Mutating a nanobody against a Cellvibrio STAS domain protein

The target is a STAS domain-containing protein from Cellvibrio.

Target sequence: MKITRKKTKDTTTLSFEGDLTIYHVTESKEELFADHERLTDKIAFDLHNVSEIDTAGVQLLLFAKVFFAKLDKTVFIVKSNEMVDAVLTKLDLTSHFSLES

Starting nanobody, numbered sequentially along the chain: QVQLVESGGGSAQPGGSLRLSCAVSGSTSDPFALGWFRQAPGKQRELVARIFSIVDYPNYADSVKGRFTISRDNGWNTVYLQSNSLKPEDSAVYYCNVEKFFPLLGRSEDYWGQGTQVTVSS

This is the structural model for those sequences.
Amino acid sequence: MKITRKKTKDTTTLSFEGDLTIYHVTESKEELFADHERLTDKIAFDLHNVSEIDTAGVQLLLFAKVFFAKLDKTVFIVKSNEMVDAVLTKLDLTSHFSLES
Amino acid sequence: QVQLVESGGGSAQPGGSLRLSCAVSGSTSDPFALGWFRQAPGKQRELVARIFSIVDYPNYADSVKGRFTISRDNGWNTVYLQSNSLKPEDSAVYYCNVEKFFPLLGRSEDYWGQGTQVTVSS
């Protein structure tokens, strides 16, 4: 898993590329939370290039939302793919990441 | 379930130090946070410091940054607060806290100790 950051004035976009599974959660966790204090108040997840996701990956994304909320930052999904959408829908979690309901 | 027992409170002179400890027993599973809150008379309970289990990263209130240090043992069975350069405004009841996160449910649950008094004379 590789996470790249693109900052605009008020939003930082985190682009996830690769597998977001139990085998990659430790590496993903380190990249996701590195220097998190310097992130903008809005944090966008771009999941378009996620190749595989399991329950551990979903839990990492949900925890990130909770963690950043405790620091007064908002997480939302700006892009996804059919596989990620199917997993989130199966778990009834699509509303947890939307800023635009 | 989760039980929290604080120790190490007491009186200090300005500029002094106290080390608070909190024994955590019962079942805790990732993700969670361990921390300290405080409440002075007539004020709301406020965060002092906490460590998130998955991130292993301390988060401090601005009023204590550089003076207080939170730490934990390897097993997350004890959380400590080293309180240096104490000021009269640090006087409060200090509460140990565990917040357990249930990310798939979008919820969390807070567990609190009974509190320990810290008094810094003026």

All structures and effects on binding described here are computed, not measured, and may be mistaken.

1. V55→F, in the nanobody's CDR2, is likely a setback for predicted binding. The mutation exchanges a small branched side chain for a bulky aromatic one. Neither the starting design nor the mutant can be placed reliably on the target, so no contacts explain the difference. V55 stays.

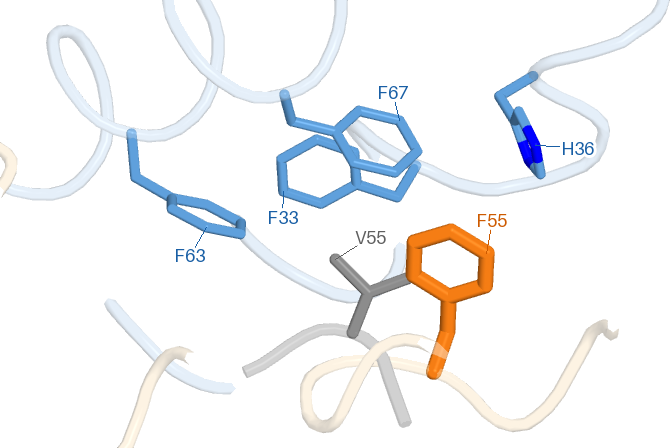
V55→F near target F33, H36, F63 and F67, with the old side chain in gray, the new one in orange and target residues in blue. Throughout, dashed lines are the polar contacts of just the one model drawn; only those that persist from model to model count as bonds in the text.

2. R50→D, also in CDR2, versus the best design so far: weaker predicted binding. A long, positive side chain becomes a short, negative one, and the binding mode remains uncertain. Either charge or reach could matter, and the starting design is kept.

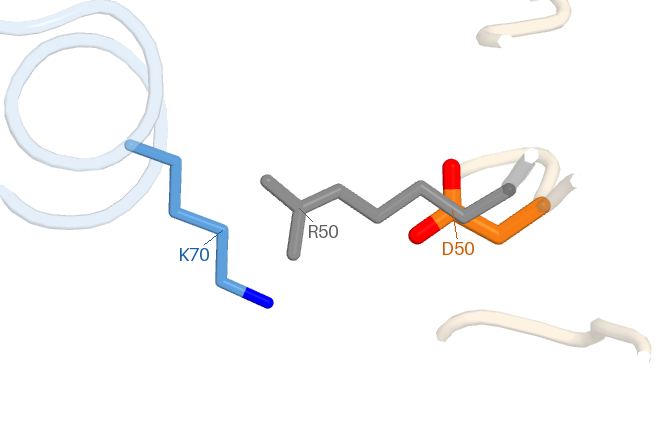
R50→D beside target K70.

3. The R50→Q + V55→S + Y57→F + L105→P mutant probably binds less strongly, according to the prediction. In CDR2 it removes a charge, adds a hydroxyl at 55 and removes one at 57, while in CDR3 proline restricts the backbone. With no dependable pose and all four mutations made together, none can be singled out, and all are dropped.

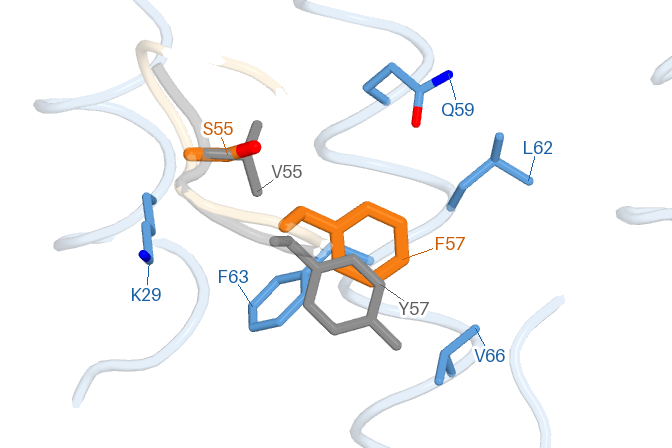
Y57→F and V55→S, with the old binder laid onto the new pose, near target K29, Q59, L62, F63 and V66.

4. Should R50→Q be made alone, recognition of the target is expected to deteriorate. There are still no trustworthy contacts to compare. Since neutral glutamine and acidic aspartate both fall short, the cost plausibly lies in losing arginine itself. R50 is retained.

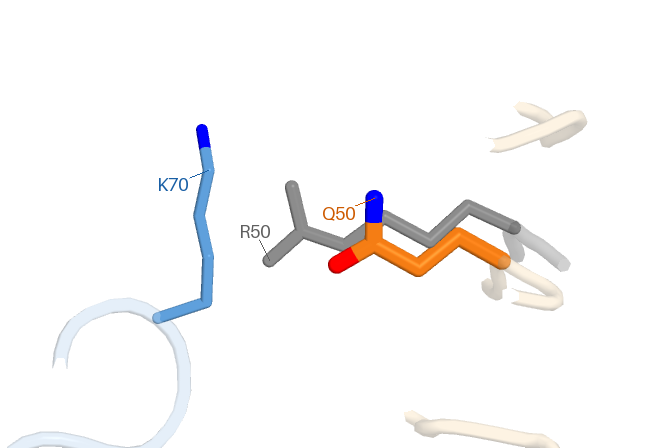
R50→Q beside target K70.

5. F101→Y, in CDR3, is likely an improvement in modelled binding. The nanobody now takes a well-defined pose, with Y101 against target F63, V66 and K70, which lie along one face of a helix. An aromatic ring suits these nonpolar side chains and the hydrocarbon stem of lysine, although phenylalanine offers one too, so the packing does not explain the gain. This mutant becomes the best design so far.

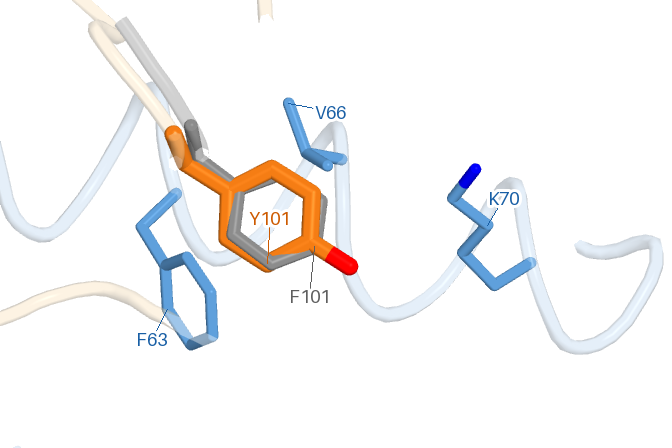
F101→Y with target F63, V66 and K70.

6. P103→R, in CDR3, versus the best design so far: much weaker predicted binding. P103 rests on target L62 and F63, whereas the mutant has no reliable pose. A long, charged side chain is presumably hard to fit where compact proline meets a hydrophobic surface. The mutation is discarded.

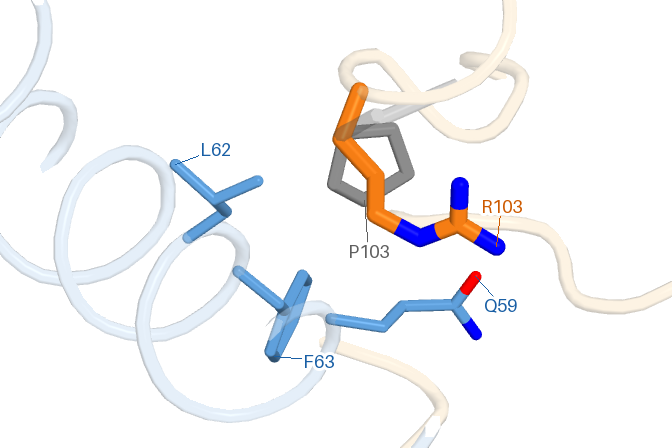
P103→R laid onto the earlier design's pose, with target Q59, L62 and F63.

7. The V55→N mutant is predicted to bind more strongly. In CDR2, valine touches target F33, F63 and F67. Asparagine keeps F33 and F67 but leaves F63, and elsewhere nanobody R50 comes to lie against target K70. A small polar residue may let the loop settle differently at the edge of this aromatic patch. N55 is carried forward with Y101.

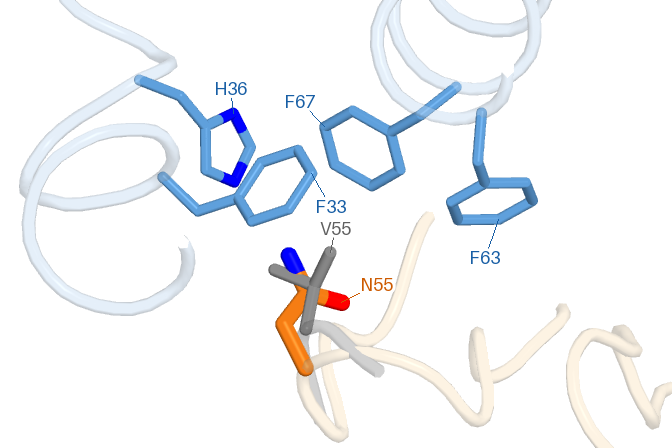
V55→N among target F33, H36, F63 and F67.

8. Should Y57→Q be made in CDR2, recognition is predicted to worsen. Y57 lies against target H36, E37, F67 and L71 and forms a hydrogen bond to E37, but with glutamine the placement of the nanobody becomes uncertain. Glutamine can also form hydrogen bonds, which suggests that the broad ring or its reach is what is missed. Y57 stays.

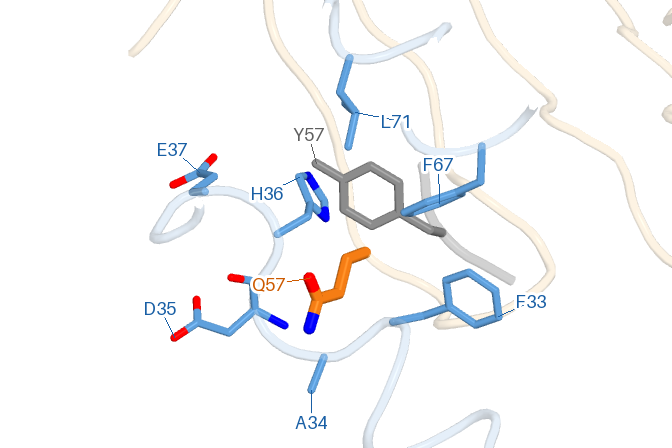
Y57→Q with nearby target residues, including H36, E37, F67 and L71.

9. I54→L, in CDR2, is likely a step back in computed binding. Isoleucine contacts target K29, F33 and F63. Leucine keeps K29 and F63 and adds a backbone hydrogen bond to K29, but loses F33. The two side chains are isomers, so the position of the branch seems to matter for the fit. I54 is kept.

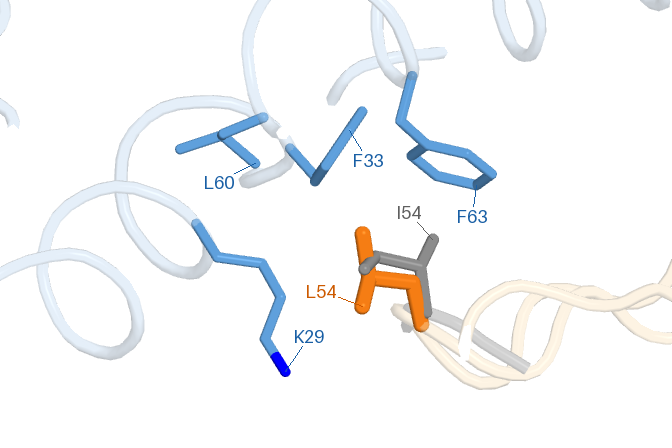
I54→L with target K29, F33, L60 and F63.

10. Y101→R, in CDR3, compared with the best design so far: far weaker in the prediction. The tyrosine's packing against target F63, V66 and K70 gives way to a complex with no settled pose. Arginine probably covers this surface poorly and would bring a positive charge close to K70. Y101 remains.

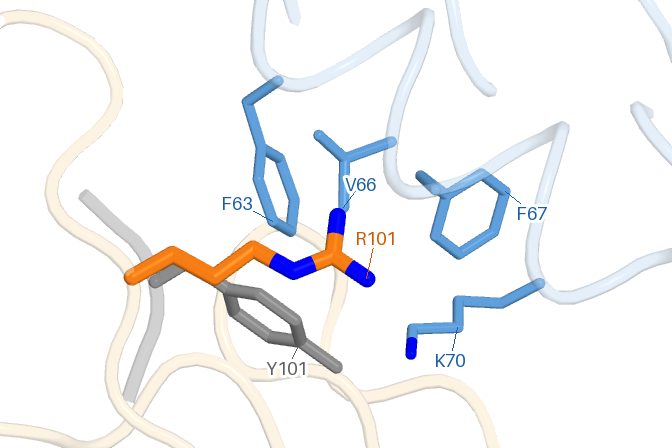
Y101→R laid onto the earlier design's pose, with target F63, V66, F67 and K70.

11. The F102→Y mutant probably binds more tightly, as modelled. Neither residue at this CDR3 position makes a lasting contact with the target, and the only shift elsewhere is that nanobody N55 loses touch with target F33. The contacts do not account for the gain. Y102 joins the best design so far.

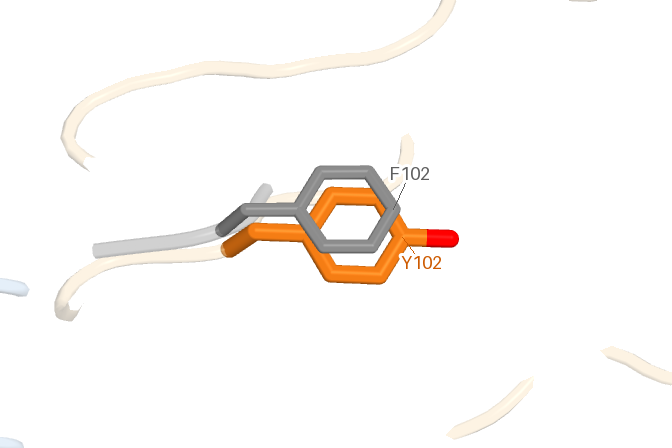
F102→Y, with no target residue close enough to be drawn.

12. Should Y101→F be made, restoring the original CDR3 residue, recognition is expected to continue about unaltered. Phenylalanine meets the same target residues as tyrosine: F63, V66 and K70. With N55 and Y102 present, the ring appears sufficient and the hydroxyl dispensable, despite tyrosine's earlier advantage. The design keeps Y101.

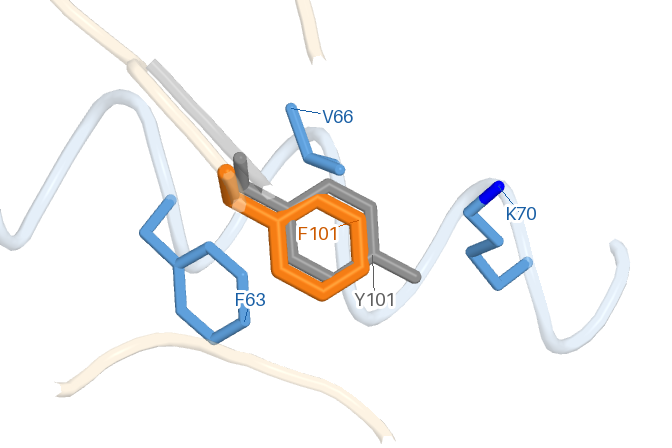
Y101→F with target F63, V66 and K70.

13. Y57→D, in CDR2, is likely a setback for predicted affinity. Aspartate forms a hydrogen bond to target H36, but gives up the ring's packing and replaces the hydrogen bond to target E37 with a like charge nearby. Elsewhere, nanobody F32 gains target F63, V66 and F67, while nanobody P31 loses target F63 and Y101 loses target K70. As with glutamine, the missing ring is a plausible cause, here perhaps compounded by repulsion. Y57 is retained.

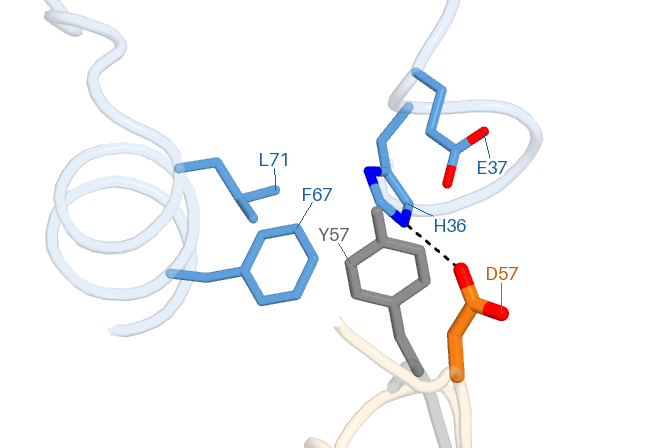
Y57→D with target H36, E37, F67 and L71.

14. I54→R, in CDR2, versus the best design so far: much weaker modelled binding. Isoleucine sits among target K29, F33 and F63, while the arginine mutant cannot be positioned with confidence. A site sensitive even to leucine probably has little tolerance for a long, positive side chain beside K29. I54 stays.

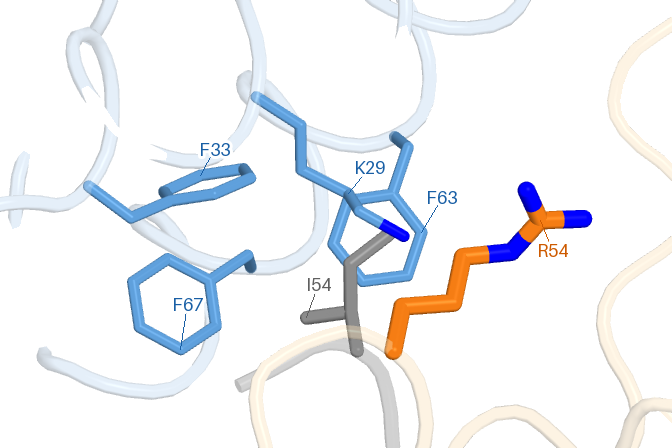
I54→R with target K29, F33, F63 and F67.

15. The S108→E mutant is expected to bind more strongly. Serine at this CDR3 position has no consistent contact with the target, whereas glutamate forms a salt bridge with target K70. Its greater length and negative charge apparently turn an idle position into a partner for the lysine. E108 is carried forward.

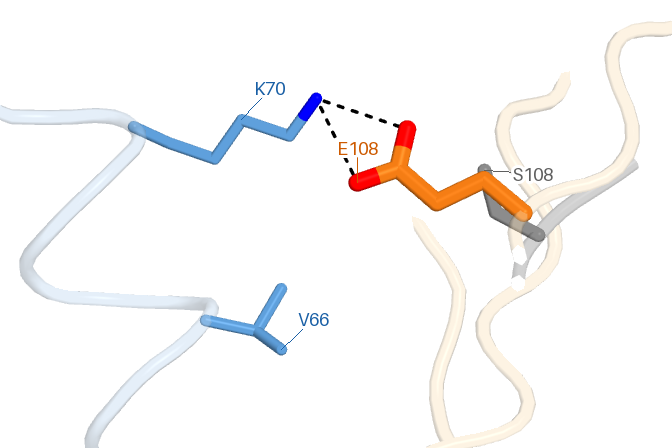
S108→E with target V66 and K70.

16. Should P31→L + L34→I + P103→A + G106→L be made, recognition is predicted to improve. In CDR1, L31 gives up proline's contact with target F63, and position 34 has no stable contact before or after. In CDR3, A103 preserves proline's contacts with target Q59, L62 and F63, while L106 reaches target L62, L93 and H96, where glycine made no steady contact. Nanobody F32 also gains target V66, F67 and K70, as Y101 loses K70. The added hydrophobic coverage may help, but no single mutation can be credited. All four are kept.

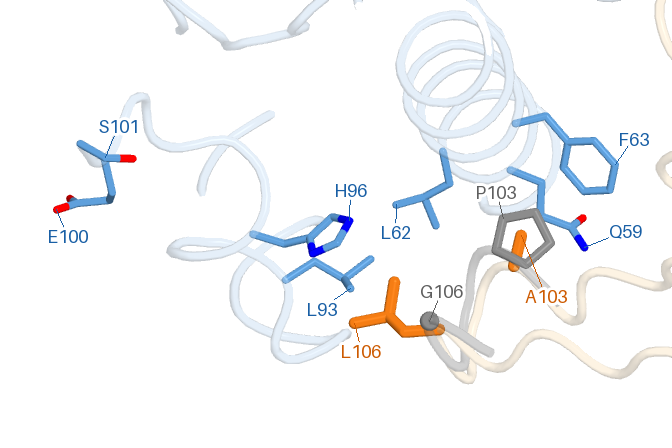
P103→A and G106→L with nearby target residues, including Q59, L62, F63, L93 and H96.

The best design overall carries P31→L + L34→I + V55→N + F101→Y + F102→Y + P103→A + G106→L + S108→E. It has a confidently modelled interface and is predicted to bind far better than the starting nanobody.

Final sequence: QVQLVESGGGSAQPGGSLRLSCAVSGSTSDLFAIGWFRQAPGKQRELVARIFSINDYPNYADSVKGRFTISRDNGWNTVYLQSNSLKPEDSAVYYCNVEKYYALLLREEDYWGQGTQVTVSS

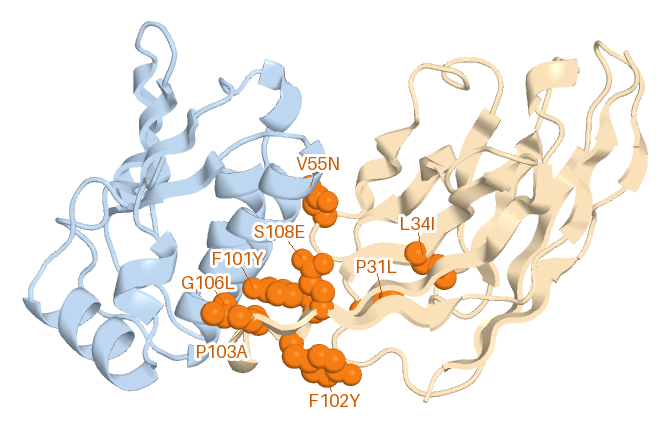
The whole final complex, with the target in pale blue, the nanobody in pale orange and side chains that differ from the start as orange spheres.

The predictions favor a binder that covers the target's hydrophobic helical surface, formed by F33, L62, F63, V66, F67 and L71. In CDR2, they prefer isoleucine at 54, against target K29, F33 and F63, and tyrosine at 57, where it both packs and forms a hydrogen bond to target E37. Asparagine does better than valine at 55, and nanobody F52, never varied, lies on target F67, K70 and L71.

In CDR3, they favor an aromatic ring at 101, either tyrosine or phenylalanine once N55 and Y102 are present, and a compact residue such as proline or alanine at 103. Tyrosine is preferred at 102 for reasons the contacts leave open. Leucine at 106 extends the interface to target L93 and H96, although it and A103 are tested only in combination.

Target K70 is the main polar anchor, forming salt bridges with nanobody E99 and E108. Yet acid is not favored everywhere around it. Nanobody R50 outperforms aspartate and glutamine in the starting design despite sharing the lysine's charge, perhaps because it can lie along K70 and hydrogen-bond to its backbone, as it does in the final model.

The predictions argue most strongly against arginine at nanobody positions 54, 101 and 103, all of which face target F63. They also disfavor leucine at 54, phenylalanine at 55, and glutamine or aspartate in place of the ring at 57.